# Fitting a helical minibinder to a bacterial dehydratase

The site on this target, a putative pterin-4-alpha-carbinolamine dehydratase from bacteria, poses a mixed chemical problem. Its loops and strands set hydrophobic side chains and exposed backbone among charges of both signs, and a binder has to compensate the polar groups for any water it displaces.

Target sequence: MARLSAAAITEQLASLSAWIRDGQAIQREFTFPSFLEAVAFANRVAMEAERADHHPDIVIRFRSVMLVYVTHSESGLTQKDFDGARVADRVAEAR

Starting minibinder, 63 residues: MTEQERENEKIKRILIEIHRLLYHRIEELKLGLYTDLSKEEQKEAIKILKKIAAIVKATIIAL

A model of the two together, with the target as the first chain:
């Protein structure tokens, strides 16, 4: 899938309030009540990434999880990155 | 890259961190970690922080 235009990126980010663009990537930090809940979230995101065959960077810092999406083969953002972000948001909202 | 573009990148880095911290605080409020606030006060604080975060995000986009 080809890189999204700047206008398309802006439109996609408008619906993803907690996500921010940083360079060629989008990122969000999630915070949980405990370390084990953060690890469980990271594991669920990892399982969804395997199903989508599109993987974020996942960084666990105690009770927080940073997710970073970029399409490395395109050196930028594709629809897969935004689809991943939406999946991550849904996973975080499900207990 | 021009001097202004380099300064804008430094400003973007700071604003990205501010946006992250605002959403960290929003998430703590949603988790109920501020027990000295009523539910109404928590909702109003979240609303204000989201407005600030939206301004920060728009500023990043403009740079």
């Amino acid at each position: 899938m080809a890189r999204l235009s700047a206008a398309a990126i802006t439109e996609q980010l408008a619906s993803l309030s907690a996500w921010i663009r940083d360079g060629q990537a989008i990122q969000r930090e999630f915070t949980f009540p405990s370390f084990l809940e953060a690890v469980a979230f990271a594991n669920r995101v990892a399982m969804e990434a395997e199903r989508a065959d599109h993987h974020p960077d996942i960084v666990i810092r105690f009770r927080s999880v940073m997710l970073v999406y970029v399409t490395h083969s395109e050196s930028g953002l594709t629809q897969k990155d935004f689809d991943g972000a939406r999946v991550a948001d849904r996973v975080a909202e499900a207990r | 890259m021009t001097e202004q573009e380099r300064e804008n990148e430094k400003i973007k880095r700071i604003l990205i961190e501010i946006h992250r911290l605002l959403y960290h605080r929003i998430e703590e409020l949603k988790l109920g970690l501020y027990t000295d606030l009523s539910k109404e006060e928590q909702k109003e604080a979240i609303k204000i922080l989201k407005k600030i975060a939206a301004i920060v995000k728009a500023t990043i986009i403009a740079l």

All structures here are computer models, and the binding outcomes are predictions drawn from them rather than measurements. Each variant is built on and compared with the current lead, meaning the best design so far.

## Around the target's S17 loop and I20

The first substitution is K to Y at position 57, on the binder's second helix. The lysine hydrogen-bonds to the backbone of target L13, L16 and W19 and rests against target L13 and I20. With this variant, binding is expected to decrease sharply relative to the starting design, which remains the current lead. No reliable pose emerges, so the tyrosine's contacts are unknown. A lysine ammonium group can serve several backbone carbonyls at once, which a hydroxyl on a rigid ring probably cannot imitate.

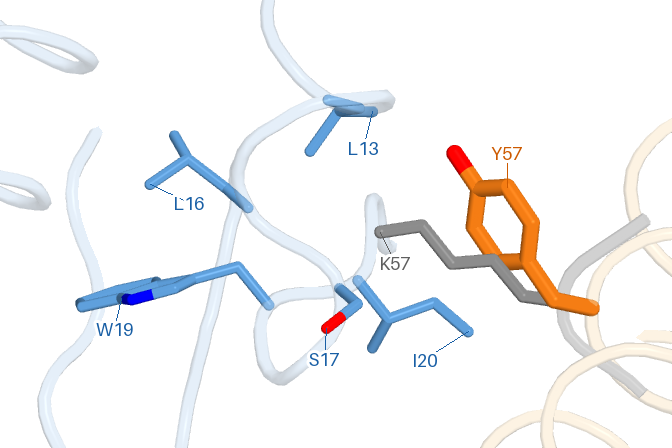
K to Y at binder position 57, with the old side chain in gray, the new one in orange, and target L13, L16, W19 and I20 in blue. In every panel, a dashed line is a polar contact in that particular model; only those that persist from model to model count as bonds in the text.

On the binder's first helix, I to L at position 16 alters a side chain that lies against target I20 and D22. The takeaway is that predicted binding deteriorates, and isoleucine stays. The complex is too uncertain to show why, though moving the branch point may spoil a close fit.

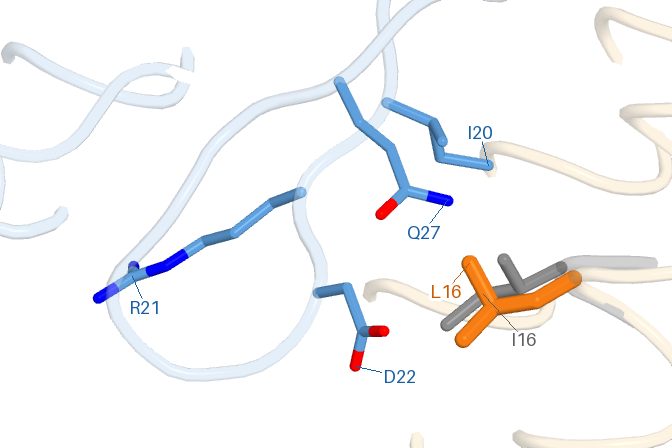
I to L at binder position 16, beside target I20, R21, D22 and Q27.

H to L at position 19 replaces a histidine that hydrogen-bonds to the backbone of target S17 and touches target A18 and I20. The model expects binding to fall steeply, so histidine is kept. The variant cannot be placed with confidence. Leucine offers hydrophobic surface but no side-chain hydrogen bond, which suggests that the ring's polar contact matters.

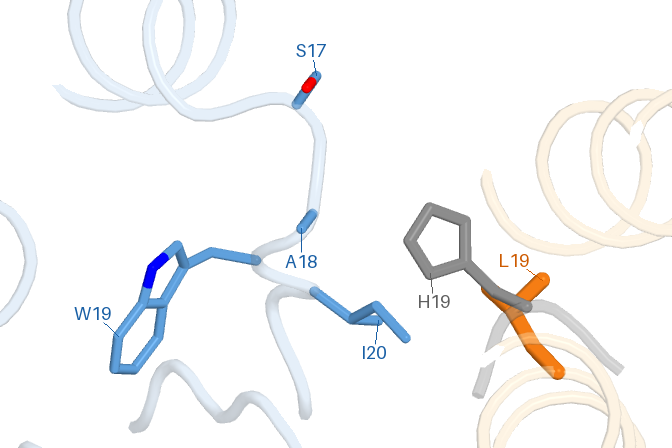
H to L at binder position 19, with target S17, A18, W19 and I20.

A helical turn along, Y to M at position 23 removes a ring that covers target S17 and A18. Binding is expected to decrease relative to the current lead, which keeps its tyrosine. There is no trustworthy pose to inspect, but a flexible methionine may cover this loop less well than a flat ring does.

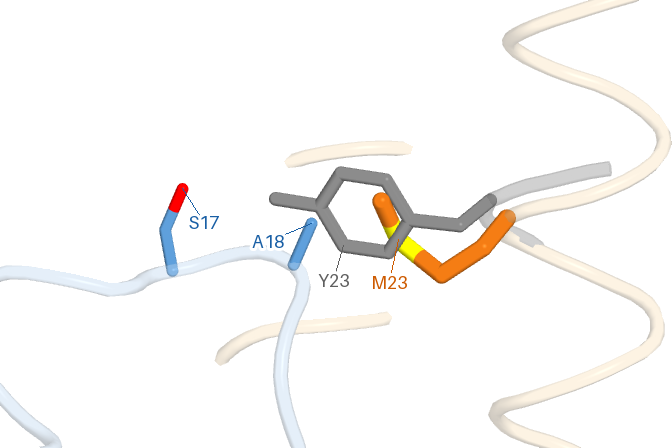
Y to M at binder position 23, next to target S17 and A18.

K to I at position 57 again replaces the lysine that bonds to the backbone of target L13, L16 and W19. Here the prediction is that binding deteriorates, and the substitution is dropped. The binding geometry is unresolved. Isoleucine could in principle pack against target I20, but like tyrosine it lacks the ammonium group, the likely common cause.

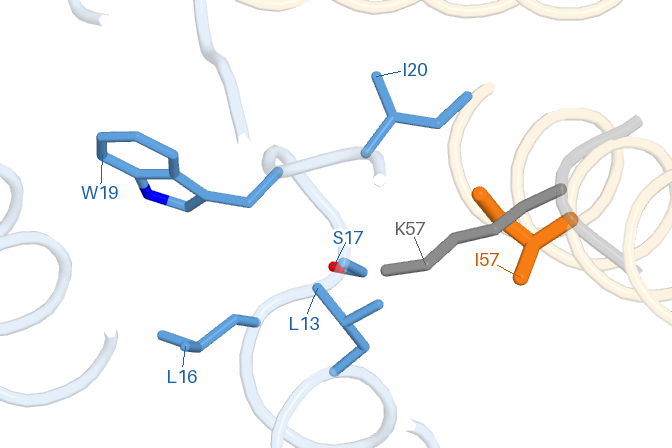
K to I at binder position 57, among target L13, L16, S17, W19 and I20.

I to H at position 16 puts a polar ring where isoleucine meets target I20 and D22. The model expects a large fall in binding, so the current lead stands. No dependable contacts can be read, but histidine plausibly matches target I20 in neither shape nor polarity.

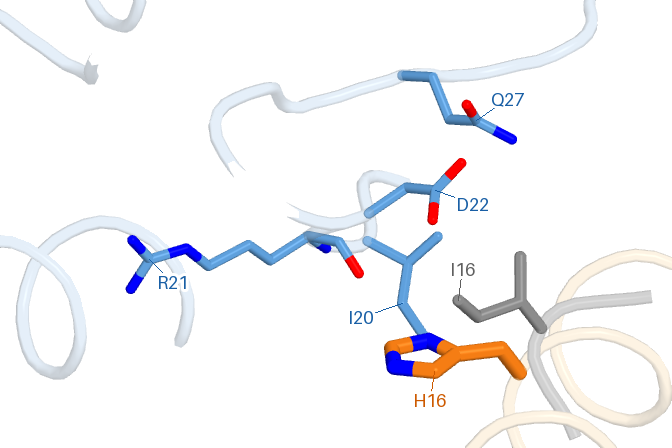
I to H at binder position 16, facing target I20, R21, D22 and Q27.

## Along the target's strands, from I20 to the P33 loop

E to Y at position 27 replaces a glutamate that forms a salt bridge with target R28 and leans on target T31. Binding is expected to decrease, and the variant is set aside. The model settles on no clear pose. Either the lost charge or the added bulk could be responsible.

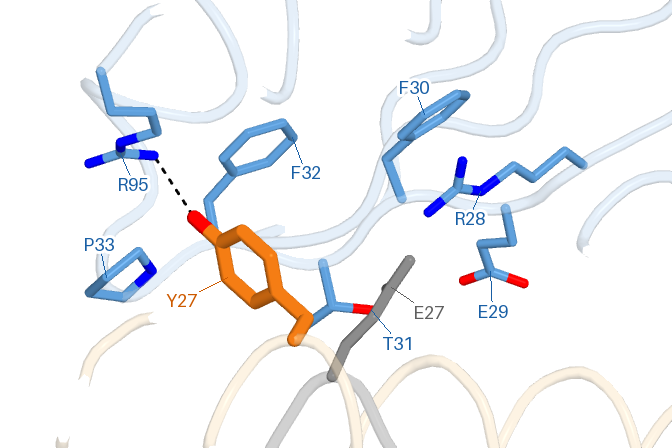
E to Y at binder position 27, with target R28 through P33 and R95.

L to I at position 31 reshapes a side chain that sits against target F32 and P33. The takeaway is that predicted binding holds about steady, so the current lead keeps leucine. Isoleucine retains the contact with target P33 but loses F32, suggesting some latitude in how this spot is packed.

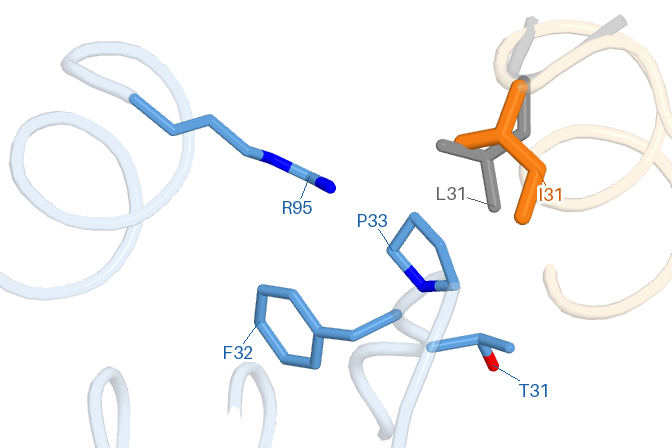
L to I at binder position 31, near target T31, F32, P33 and R95.

I to E at position 16 introduces a charge where isoleucine contacts target I20 and D22. The model expects binding to fall substantially, and isoleucine is retained. Without a credible pose the reason is an inference: a carboxylate would be a poor partner for target I20 and could repel target D22.

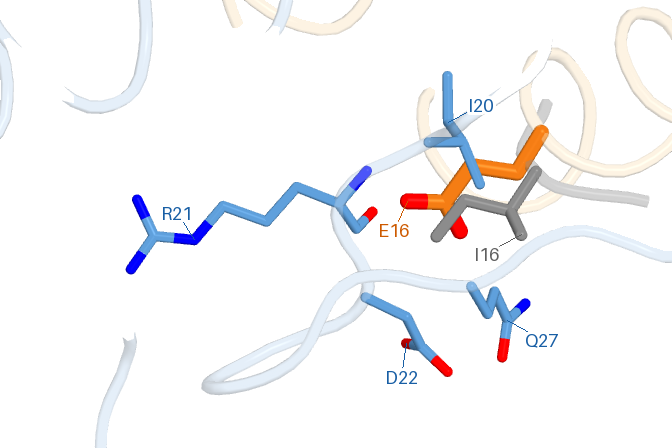
I to E at binder position 16, alongside target I20, R21, D22 and Q27.

H to R at position 24 exchanges a histidine that both touches and hydrogen-bonds to target T31. With this substitution, binding is expected to increase, and the variant becomes the current lead. Arginine gives up those contacts and forms a salt bridge with target E29, which binder R20 also engages. Its reach and dependable positive charge apparently outweigh what histidine offers.

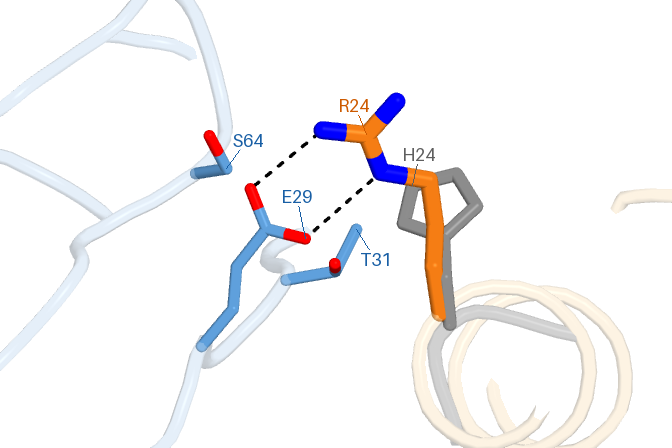
H to R at binder position 24, with target E29, T31 and S64.

## The flanking loops at target A18 and P33

Y to A at position 23 cuts the ring lying over target S17 and A18 back to a methyl group. Predicted binding deteriorates, so tyrosine stays. Alanine makes no consistent contact with the target, and the effects spread. Binder I16 loses target I20, while binder H19 loses both its bond to the target S17 backbone and its contact with target A18. Binder K57 picks up a bond to that same backbone, evidently too little to compensate. Together with the methionine result, this suggests that the ring helps seat its neighbors as well as covering the loop.

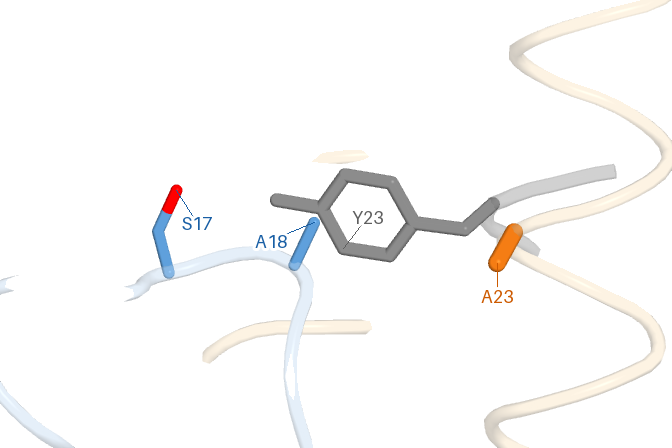
Y to A at binder position 23, opposite target S17 and A18.

L to H at position 31 replaces a leucine that, in the current lead, contacts target T31, F32 and P33. The model expects binding to rise, and histidine is carried forward alongside binder R24. The ring still packs against target F32 and P33, and it adds hydrogen bonds to target R95 and the target T31 backbone. Elsewhere, binder R24 comes to rest on target T31 and binder K30 gains a salt bridge with target E93. Histidine probably suits this spot because it can pack and hydrogen-bond at once, which neither leucine nor isoleucine can do.

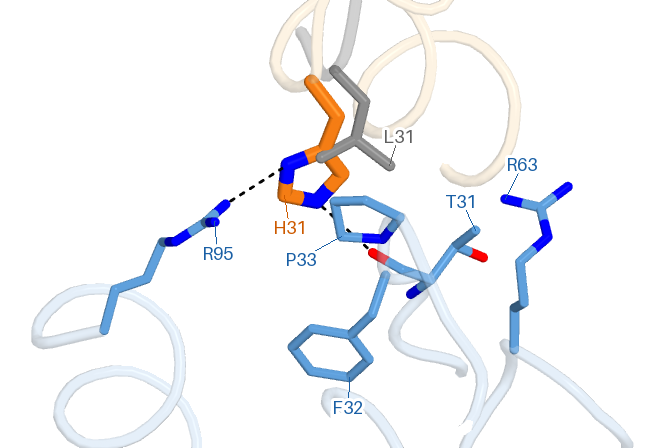
L to H at binder position 31, with target T31, F32, P33, R63 and R95.

## Near the target's charges at E29, R28, R63 and D22

R to H at position 20 shortens a side chain that lies along target E29 and forms a salt bridge with it. Binding is expected to decrease relative to the current lead, so arginine remains. Histidine instead hydrogen-bonds to target Q27 and touches target Q27 and M66. These new contacts seem not to repay the lost charge pair, consistent with the preference for arginine at binder position 24.

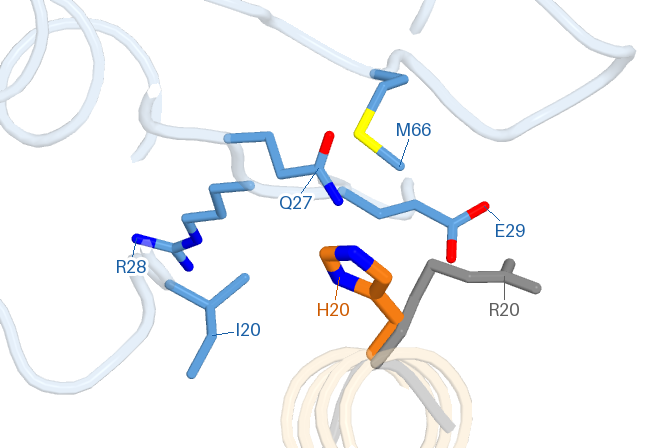
R to H at binder position 20, among target I20, Q27, R28, E29 and M66.

E to Q at position 27 neutralizes a glutamate that now pairs with target R28, contacts target F30 and hydrogen-bonds to the target T31 backbone. The takeaway is that computed binding holds roughly steady, leaving the current lead unchanged. Glutamine loses the salt bridge, but bonds to the backbone of target E29 and T31 and packs against target F30 and T31. An amide both donates and accepts hydrogen bonds, which may offset the missing charge.

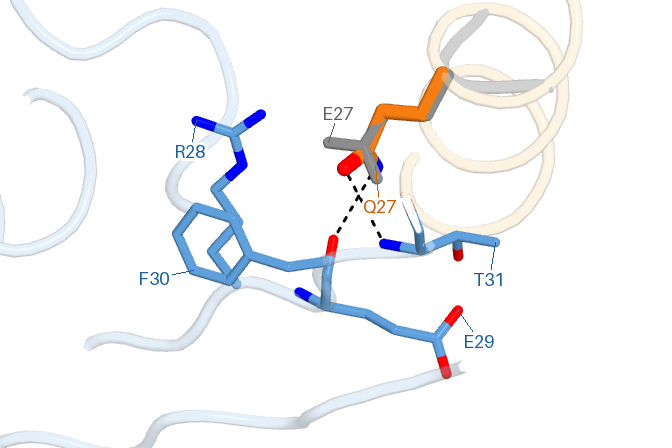
E to Q at binder position 27, beside target R28, E29, F30 and T31.

L to F at position 33, in the binder's loop, enlarges a residue that only grazes target R63. The model expects binding to hold at about the same level, and the substitution is not adopted. Phenylalanine settles against target P33 and R63, while binder K30 loses its salt bridge with target E93. The gain and the loss may cancel.

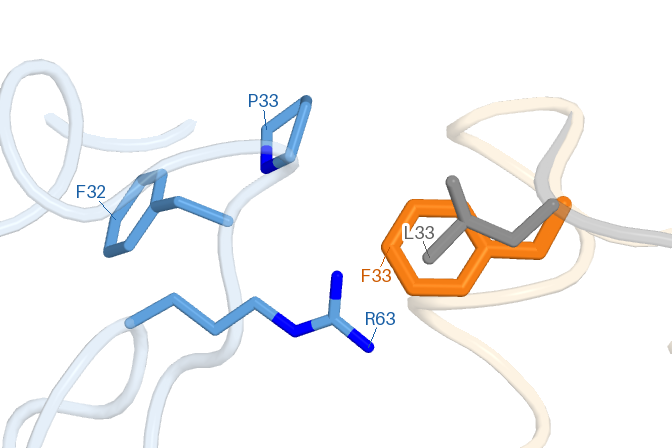
L to F at binder position 33, near target F32, P33 and R63.

E to D at position 27 removes a methylene from the acid that engages target R28, F30 and the T31 backbone. Binding is expected to increase, making this variant the current lead. Aspartate keeps the salt bridge and the backbone hydrogen bond, and its packing shifts from target F30 to T31. The similar contacts do not clearly explain the gain. A shorter side chain may make the same polar bonds while giving up less freedom of motion.

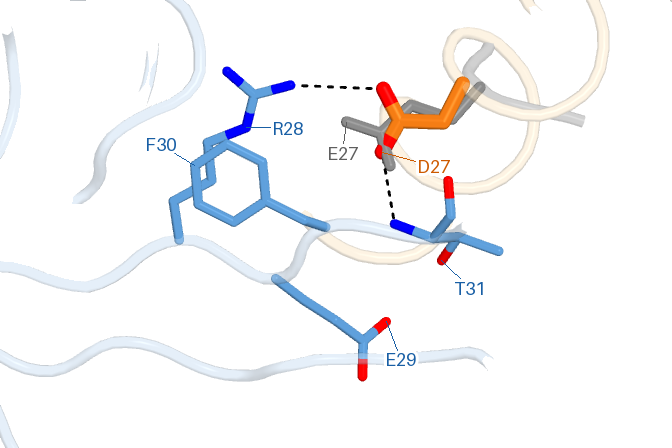
E to D at binder position 27, with target R28, E29, F30 and T31.

I to A at position 16 trims the side chain resting on target I20 and D22. The prediction is that binding deteriorates, so isoleucine is kept. Alanine only brushes target I20, and binder R13 loses its salt bridge with target D22. Isoleucine's bulk probably fills this space and also helps keep the neighboring charge pair aligned.

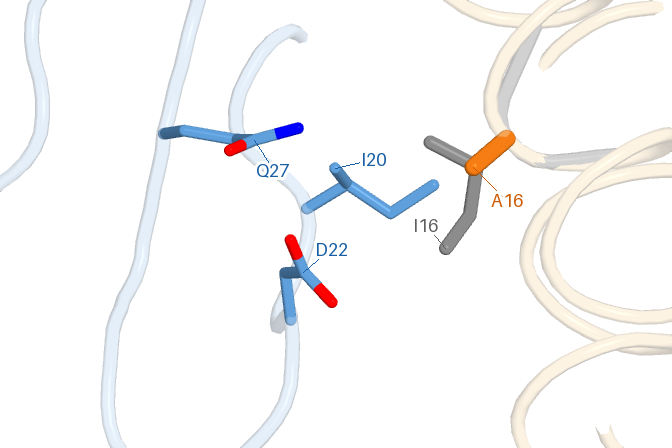
I to A at binder position 16, next to target I20, D22 and Q27.

## The whole interface

The best design overall combines H to R at position 24, L to H at position 31 and E to D at position 27. It is predicted to bind far better than the starting design, and its interface is modeled with confidence.

Final sequence: MTEQERENEKIKRILIEIHRLLYRRIDELKHGLYTDLSKEEQKEAIKILKKIAAIVKATIIAL

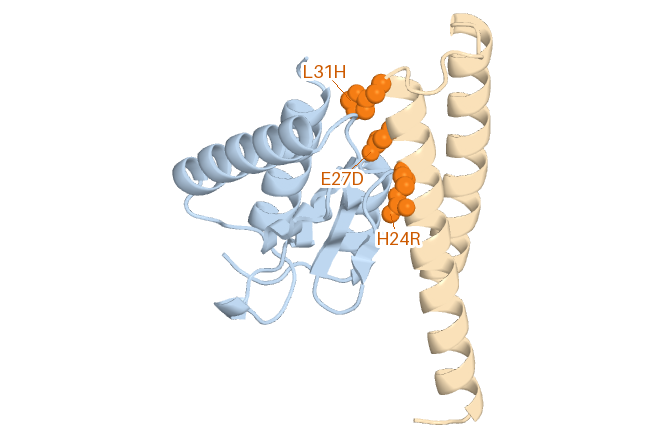
The final complex, with the target in pale blue, the binder in pale orange, and the side chains that differ from the start as orange spheres.

In this complex, binder E28 also pairs with target R63, and binder L33 rests on target P33. Binder H31 keeps its packing and its backbone hydrogen bond, but its bond to target R95 no longer appears, so that contact is a doubtful one to design around.

Around the target's S17 loop and I20, the predictions favor the binder's original residues. That means lysine at 57 and histidine at 19 to bond to exposed backbone, tyrosine at 23 to cover the loop, and isoleucine at 16 to fit against target I20. They argue against trading the backbone-bonding side chains for hydrophobic ones or removing the ring at 23. At 16, small, polar and acidic replacements all lower predicted binding, as does even leucine.

Along the strand leading to target P33, the predictions favor matched charges and further bonds to backbone. The binder does best with arginines at 20 and 24 for target E29, a short acid at 27 for target R28 and the T31 backbone, and a histidine at 31 that both packs and hydrogen-bonds. Glutamine in place of glutamate at 27, and isoleucine at 31 or phenylalanine at 33 in place of leucine, are tolerated without a predicted gain. The choices the model disfavors here are histidine in place of either arginine and a bulky tyrosine at 27.